# Fitting a nanobody to a streptococcal surface anchored protein

The target is a surface anchored protein from Streptococcus, possibly a single domain of it: MSLQIKLKKLAKELSKLLKDSNLETVDKDVLENSQKELQKAVLFLADEKGSEHTEAEVIDNLKEVIAKLKANA

The starting binder is a nanobody of 118 residues: EVKLVESGGGLVQPGGSLRLSCAASGFTFSDYDTGWYRQTPGKQRDLVADISTTDIIVYGDSVKGRFTISRDNTKNTVYLQMNSLKPEDTAVYYCAALDSDGDEPIYWGQGTQVTVSS

Predicted starting complex, target first:
């Protein structure tokens, strides 16, 4: 699976978790960081060359915040 | 009955622009990821662009920077603005709604022909 396809899947998964999940039990800082990392991924998907982050960094950060959301939901 | 109806296709010169529209009915449009695919004879349908219910947008590599997808949930419509068109963009363009996971199309329109030729 290419890194771009993986990034797309993770961004979609995170956006669904933030929309559809019961977030009442999730720490505020976890929610804020999840939103920040999603925004970085959105910007990367729109303009990879303009990003200050590498694709691998964005992917790793998305995996981390998704795992934290699932552990707290 | 689920319906997806594409419009806006046609014949255009290289370097030109077209705007495709896809009107949806028969389902809760705002709950589905939607997108555009294209197909040339003898090949599978290729992703052109998709937009998730939370506005995550992905483009195929060959159209990135030239095409723009958008959606208007109040009109149950998804759009594809195609700029800087090339002969290799010639294809039938299909509107699609994707499954609940946003992975695969489950509803398709009938397609609209786009031809880029001098």
């Amino acid at each position: 699976m290419s890194l771009q396809i993986k990034l797309k899947k993770l961004a979609k998964e995170l956006s669904k978790l933030l929309k559809d999940s019961n977030l009442e039990t999730v720490d505020k800082d976890v929610l804020e960081n999840s939103q920040k990392e999603l925004q970085k991924a959105v910007l990367f998907l729109a303009d990879e060359k303009g990003s200050e982050h590498t694709e691998a960094e964005v992917i790793d950060n998305l995996k981390e915040v998704i795992a934290k959301l699932k552990a707290n939901a | 009955e689920v319906k997806l109806v594409e419009s806006g296709g046609g014949l255009v010169q290289p370097g030109g622009s077209l705007r495709l529209s896809c009107a949806a009915s028969g389902f809760t449009f705002s709950d589905y990821d939607t997108g555009w695919y294209r197909q040339t004879p003898g090949k599978q349908r290729d992703l052109v662009a998709d937009i998730s219910t939370t506005d995550i947008i992905v483009y195929g590599d060959s159209v990135k920077g030239r095409f723009t997808i958008s959606r208007d949930n109040t009109k149950n419509t998804v759009y594809l603005q195609m700029n800087s068109l090339k002969p290799e963009d010639t294809a039938v363009y299909y509107c699609a709604a994707l499954d609940s996971d946003g992975d695969e199309p489950i509803y398709w329109g009938q397609g609209t022909q786009v031809t880029v030729s001098s």

The site is mostly helical. It presents the target's positively charged Lys8, Lys12, Lys16 and Lys19, polar Gln4 and Ser15, and nonpolar Ile5, Ala11, Leu45 and Ala46. Numbering runs sequentially along each chain, rather than by an antibody scheme.

The nanobody's binding loops are CDR1, CDR2 and CDR3. At the start, its Asp33 in CDR1 forms a salt bridge with target Lys12. In CDR2, Asp50 pairs with target Lys8, Thr54 hydrogen-bonds to target Ser15, and Ile56 and Val58 rest against the helices.

All structures and outcomes here are computed, not measured. Each variant is built on the best design so far, called the reference, and compared with it.

## CDR2 and the helical face

Problem: If we introduce V58F, should we expect the binder to improve?

Solution: Yes, a large improvement is expected. The binder's Val58 contacts target Lys8 and Leu45. Phenylalanine keeps both and reaches target Gln4 and Ile5, while binder Ile56 gains contact with target Lys12. The ring probably covers surface that valine is too short to reach. This variant becomes the reference.

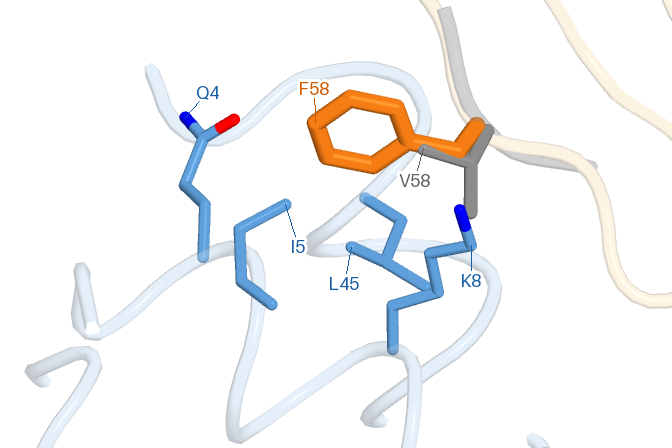
V58F, with the old side chain in gray, the new one in orange, and target Gln4, Ile5, Lys8 and Leu45 in blue. Each close-up shows one of several predicted models, with close polar atoms joined by dashes; a bond that most other predictions lack is treated as absent in the text.

Problem: Would you expect I56Y, S100Y and D103E to destabilise the complex?

Solution: Yes, it is likely much less stable. In the reference, Ile56 lies against target Ala11, Lys12 and Ser15. In CDR3, Ser100 grazes the target and Asp103 pairs with target Lys9 and Lys12. All three replacements are larger, so crowding is plausible, but the variant cannot be placed reliably.

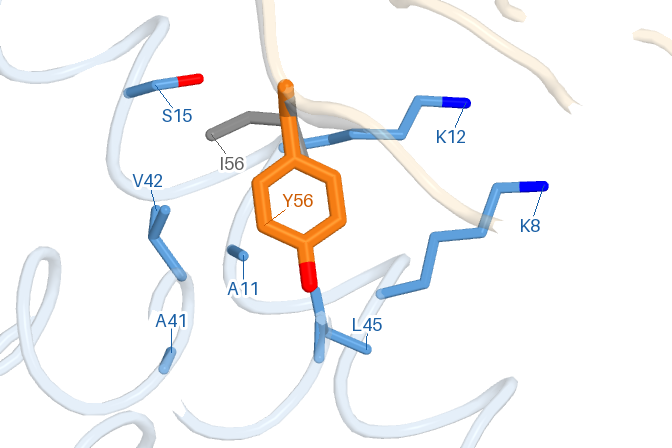
I56Y, with the variant laid onto the reference pose, near target Ala11, Lys12, Ser15 and Val42.

Problem: Is the version with D50S, I57M and S100K predicted to bind better than the reference?

Solution: No, it is predicted to be far poorer. Serine cannot keep Asp50's salt bridge to target Lys8, and binder Lys100 brings positive charge near target Lys12 and Lys16. Binder Ile57 only brushes target Leu45. A charge mismatch is a reasonable guess, though no dependable model of the complex emerges.

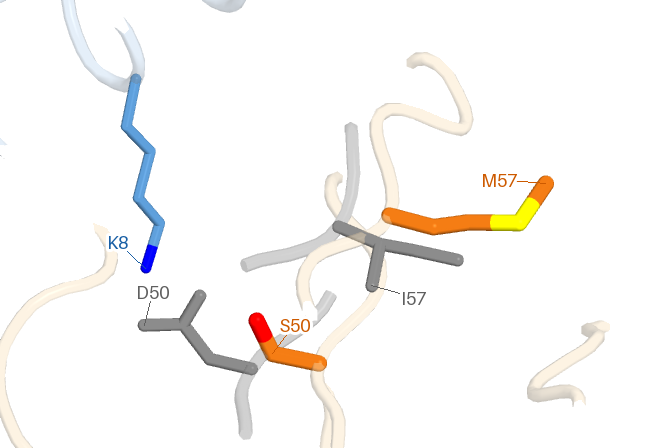
D50S and I57M, with target Lys8.

Problem: Is D50P alone likely to be deleterious to binding?

Solution: Yes, it is predicted to be highly deleterious. Proline removes the charge that pairs with target Lys8 and may also distort the binder's backbone. How this variant would sit is unresolved.

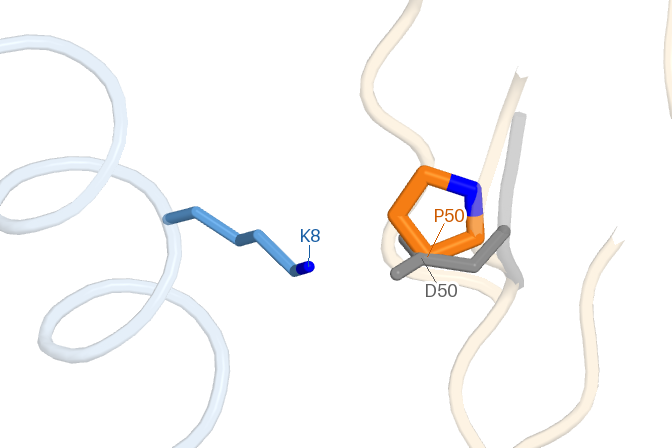
D50P, with the variant laid onto the reference pose, beside target Lys8.

Problem: Should we expect an improvement from T54S, I57L and F58M?

Solution: No, expect a steep decline. Binder Ser54 loses threonine's hydrogen bond to target Ser15 and its packing there and on Lys19. Binder Met58 misses target Ile5, and binder Leu57 stays peripheral. New contacts, including a salt bridge from binder Asp33 to target Lys8, apparently cannot make up for the looser fit.

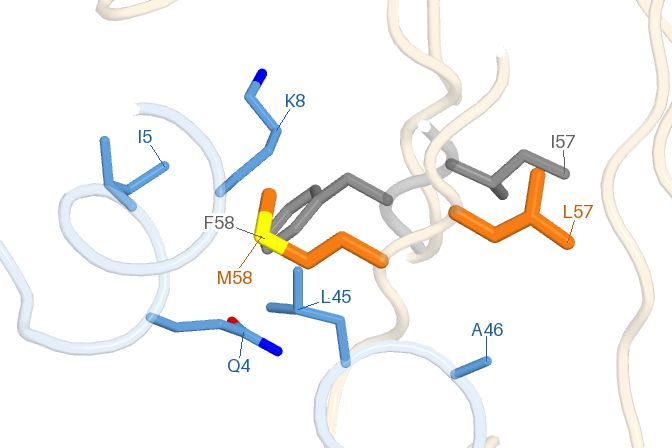
F58M and I57L, with target Gln4, Ile5, Lys8, Leu45 and Ala46.

## CDR3 and CDR2 along the lysines

Problem: Would you expect G102T to destabilise the complex?

Solution: No, the complex is likely stabilised. Gly102 in CDR3 has no lasting contact, and threonine only skims target Lys9. However, binder Ser100 gains a backbone hydrogen bond to target Lys12, so replacing flexible glycine may steady the loop. G102T is carried forward.

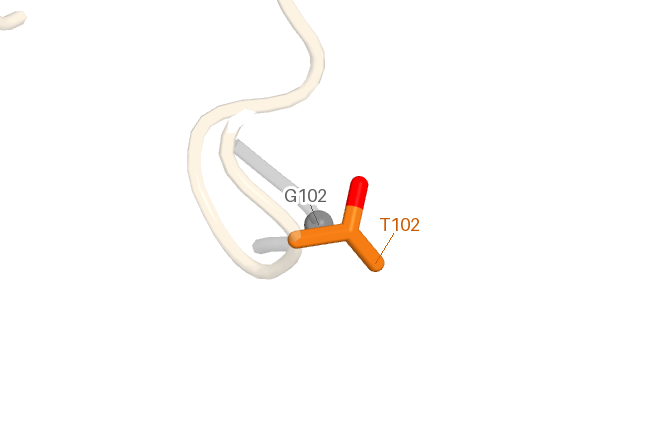
G102T, with no target residue close enough to be drawn.

Problem: Does the variant with T53Q, T54D and D101I come out as a better predicted binder?

Solution: No, it is modelled as much poorer. Binder Asp54 keeps the hydrogen bond to target Ser15 and adds a salt bridge to Lys19. But binder Ile101 forfeits the salt bridge to target Lys16, and position 53 loses its faint contacts. The binder's Ile56 and Phe58 also lose target Ser15 and Leu45, respectively. Together, these losses seem to outweigh the new charge pair.

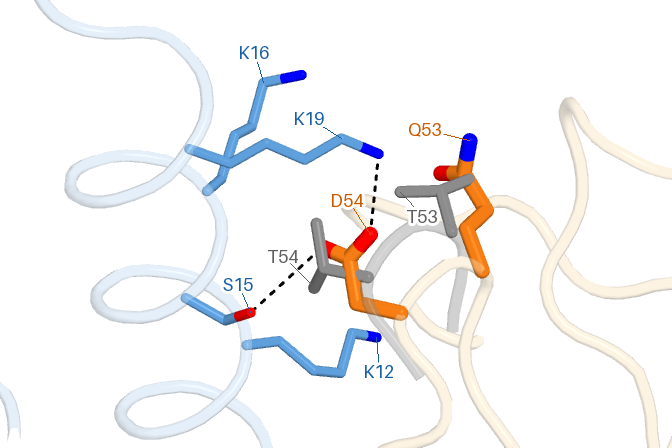
T54D and T53Q, with target Lys12, Ser15, Lys16 and Lys19.

Problem: Is S52P expected to harm binding?

Solution: Yes, severe harm is predicted. The binder's small Ser52 sits against target Lys12. Proline restricts the backbone and could reshape CDR2, although there is no trustworthy arrangement to inspect.

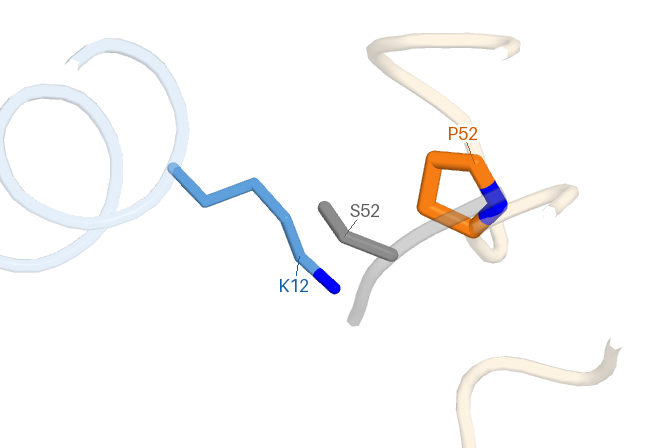
S52P beside target Lys12.

Problem: If we introduce S52Q, should the binder improve?

Solution: No, expect a large decline. Again the binder cannot be positioned with confidence. Glutamine is polar like serine but longer. Taken with proline, this suggests that the space beside target Lys12 suits a small residue that leaves the backbone unstrained.

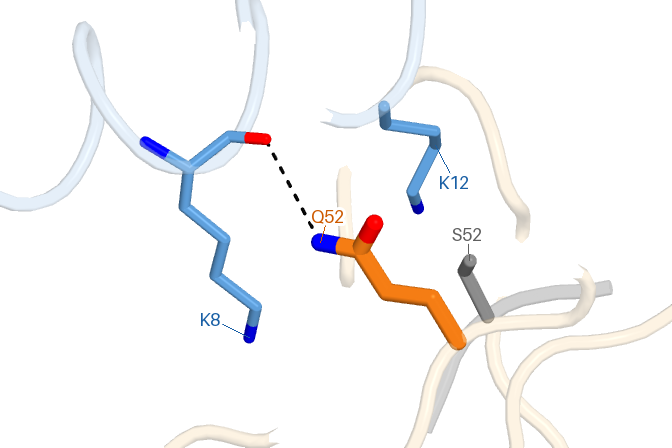
S52Q, with target Lys8 and Lys12.

Problem: Would you expect T54Q, F58A and I106L to destabilise the complex?

Solution: Yes, strong destabilisation is likely. Alanine removes the ring covering target Gln4, Ile5, Lys8 and Leu45, and glutamine replaces the threonine bonded to target Ser15. Binder Ile106 has no persistent contact. The CDR2 mutations are the natural suspects, but neither is isolated and the variant's placement is uncertain.

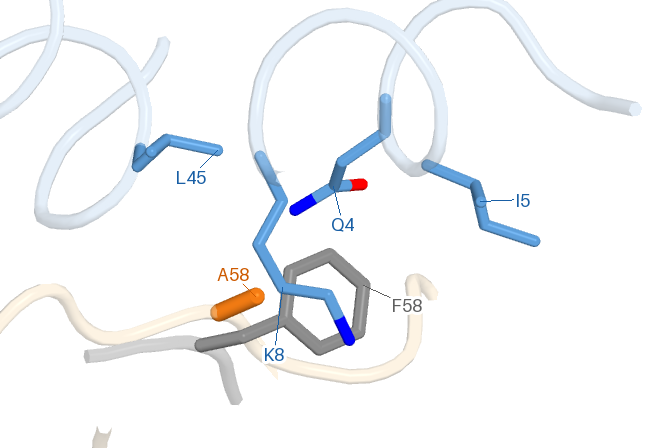
F58A, with target Gln4, Ile5, Lys8 and Leu45.

Problem: Is the version with T53I, I57A and S100D predicted to outperform the reference?

Solution: Yes, it is predicted to be the better binder. Its Asp100 keeps the backbone hydrogen bond to target Lys12 and forms salt bridges with Lys12 and Lys16, while binder Asp101 gives up its bridge to the latter. Binder Ile53 packs against target Lys16, which threonine only grazes, and position 57 remains marginal. The binder's Thr54 and Tyr59 gain target Lys19 and Ala46, respectively. Charge and packing may both contribute, and all three mutations join the reference.

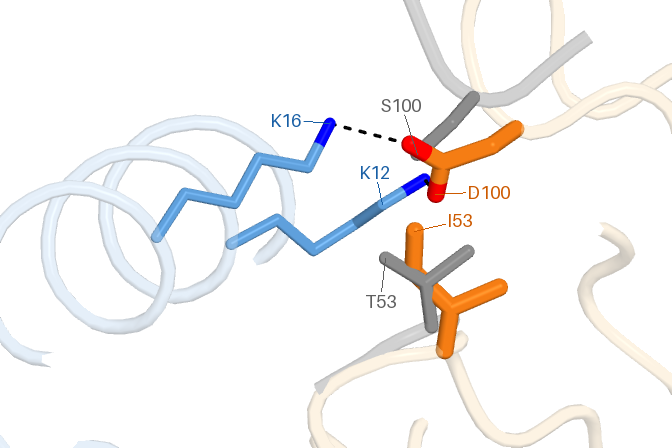
S100D and T53I, with target Lys12 and Lys16.

## The nonpolar patch and the charges around it

Problem: Is I56Y on its own likely to be deleterious?

Solution: Yes, the predicted loss is large. Binder Ile56 fits against target Ala11, Lys12 and Ser15. Tyrosine keeps only Ser15 and reaches target Leu38 and Val42. Binder Phe58 loses target Gln4 and Ile5, and binder Tyr59 loses target Ala46. Despite new salt bridges, the interface appears pushed out of register by a side chain of different shape.

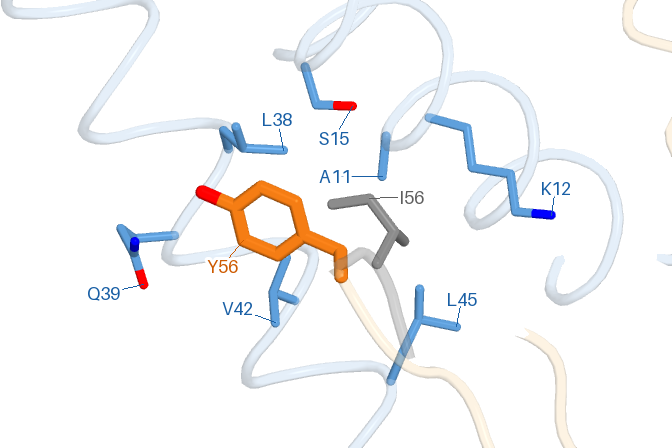
I56Y among target Ala11, Lys12, Ser15, Leu38 and Val42.

Problem: Should we expect D103E to improve the binder?

Solution: No, expect a decline. Glutamate preserves Asp103's salt bridges, which in this reference are to target Lys8 and Lys12. However, binder Asp100 loses both its backbone hydrogen bond and its salt bridge to target Lys12. The extra length probably disturbs how the two acids share that lysine.

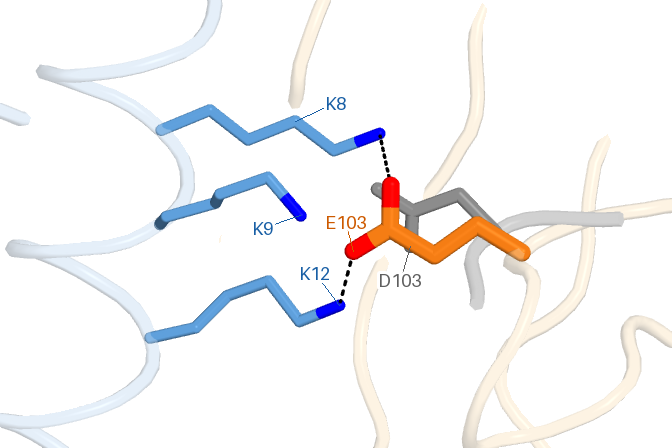
D103E, with target Lys8, Lys9 and Lys12.

Problem: Would you expect Y59F to destabilise the complex?

Solution: No, stability likely stays about the same. Either ring rests on target Ala46, suggesting that the hydroxyl adds little. The reference keeps Tyr59.

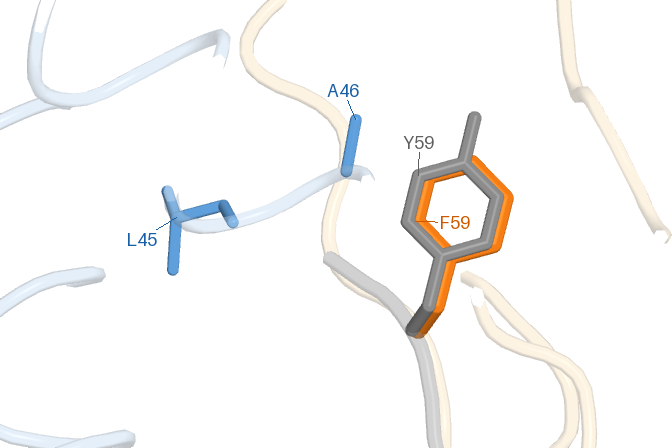
Y59F, with target Leu45 and Ala46.

Problem: Do I56W, A57W and Y59A make a better predicted binder?

Solution: No, a far poorer one is predicted. Bulky tryptophans replace the binder's closely packed Ile56 and small Ala57, while Y59A removes the ring touching target Ala46. Crowding and lost packing are both plausible, but no reliable structure is available to tell them apart.

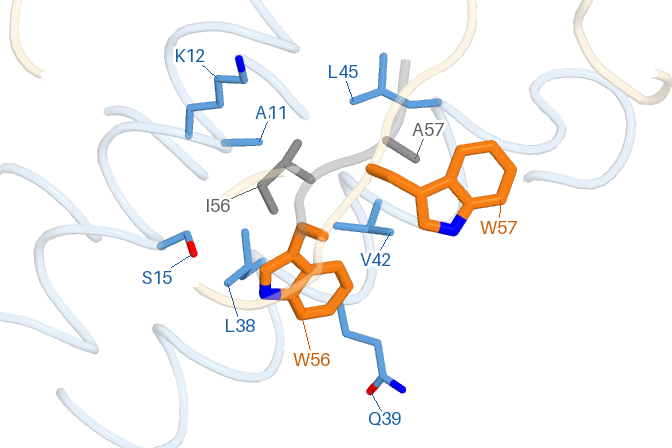
I56W and A57W, near target Ala11, Lys12, Ser15, Val42 and Leu45.

Problem: Are I56L, D100K and D101A together expected to be deleterious?

Solution: Yes, binding is predicted to suffer greatly. Binder Leu56 exchanges target Ala11 and Lys12 for Val42, and the binder's Phe58 and Tyr59 lose the same contacts as with I56Y. Binder Lys100 loses aspartate's bonds to target Lys12 and Lys16, which probably repel it. Position 101 has no lasting contact either way. Shape and charge may both be responsible.

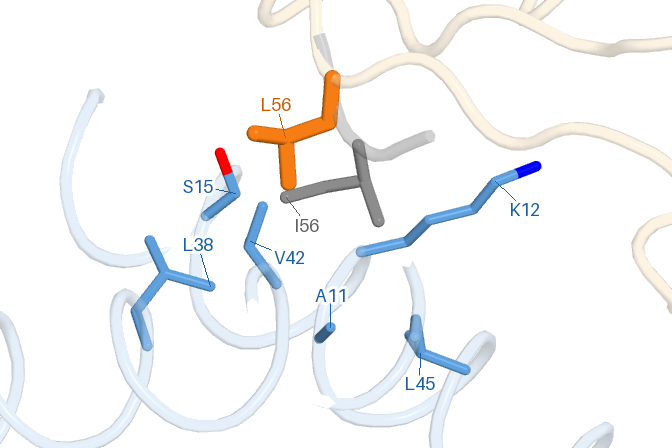
I56L, with target Ala11, Lys12, Ser15 and Val42.

## Around target Lys8 and Lys12

Problem: If we introduce D33Y, should we expect an improvement?

Solution: No, expect a sharp decline. Tyrosine in CDR1 both hydrogen-bonds to target Lys12 and lies against it, but aspartate's salt bridge is gone. Charge seems to matter more here than added contact.

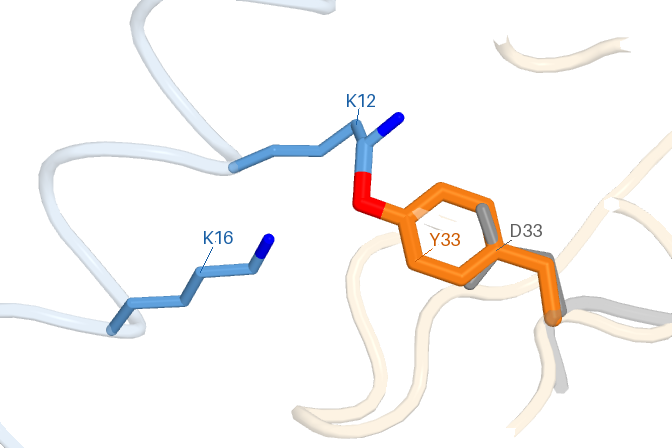
D33Y, with target Lys12 and Lys16.

Problem: Would you expect T34M, I53T and F58Y to destabilise the complex?

Solution: No, stability is likely little changed. Binder Tyr58 keeps target Gln4, Ile5 and Lys8 but loses Leu45. Binder Thr53 only brushes target Lys16, and position 34 stays off the interface. The binder also loses Asp61's hydrogen bond to target Gln4 and Asp100's salt bridge to target Lys12. The contacts do not explain the even result. The reference stands.

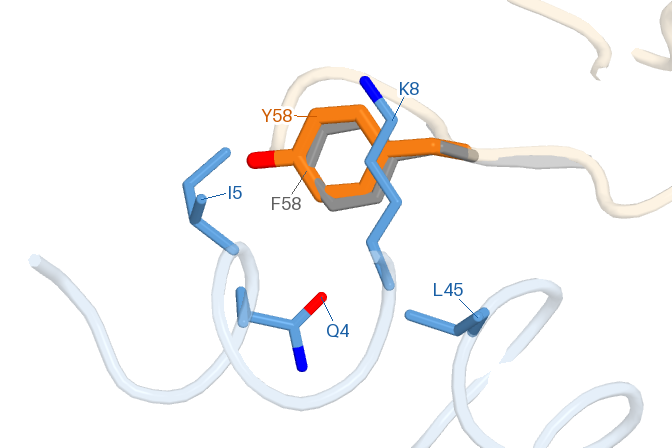
F58Y, with target Gln4, Ile5, Lys8 and Leu45.

Problem: Is the D103Y version predicted to bind better than the reference?

Solution: No, it is predicted to be poorer. Tyrosine trades salt bridges with target Lys8 and Lys12 for packing against target Ile5 and Lys8. Binder Thr54 also loses its hydrogen bond to target Ser15 and its contacts with Lys16 and Lys19. Gains elsewhere, such as a backbone hydrogen bond from binder Asp101 to target Lys9, apparently fall short.

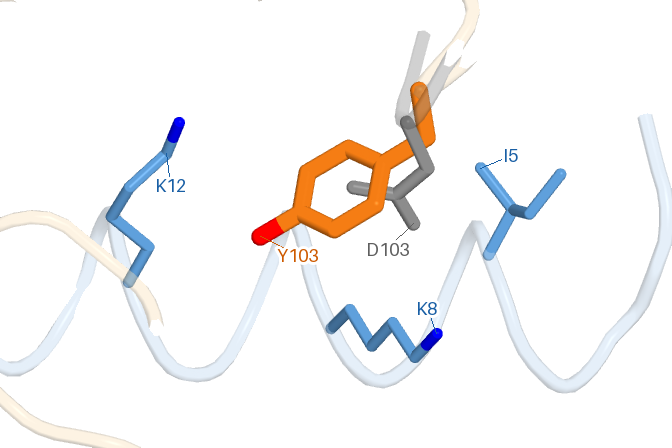
D103Y, with the old binder laid onto the new pose, near target Ile5, Lys8 and Lys12.

## The whole interface

The best design carries T53I, I57A, V58F, S100D and G102T: EVKLVESGGGLVQPGGSLRLSCAASGFTFSDYDTGWYRQTPGKQRDLVADISITDIAFYGDSVKGRFTISRDNTKNTVYLQMNSLKPEDTAVYYCAALDDDTDEPIYWGQGTQVTVSS

It is predicted to bind far better than the start, and its interface is modelled with confidence. Beyond the loops, the binder's framework residues Asp61 and Lys64 hydrogen-bond to target Gln4, and its Gly65 makes a backbone hydrogen bond with target Ala46. Target Glu48 pairs with binder Lys64 but also lies near the like charge of binder Asp61.

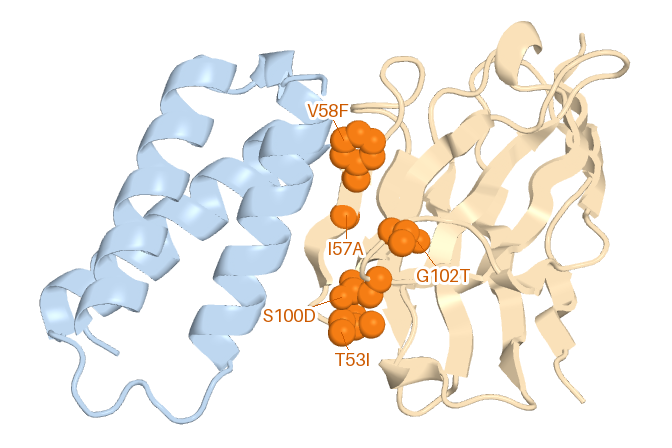
The final complex, with the target in pale blue, the binder in pale orange, and side chains that differ from the start as orange spheres.

The predictions favor a binder that meets the target's Lys8, Lys12 and Lys16 with aspartates at positions 33, 50, 100 and 103, helped by threonine rather than glycine at 102. In CDR2, they favor an aromatic ring at 58 that reaches target Gln4 and Ile5, isoleucine at 56 and small serine at 52. Threonine at 54, bonded to target Ser15, also appears suitable, though it is only ever changed alongside other positions. Either tyrosine or phenylalanine serves at 59.

The same predictions argue against proline at 50 or 52, added bulk at 52 or 56, and probably positive charge at 100. They also disfavor trading the aspartate at 33 or 103 for tyrosine, or even lengthening the latter to glutamate.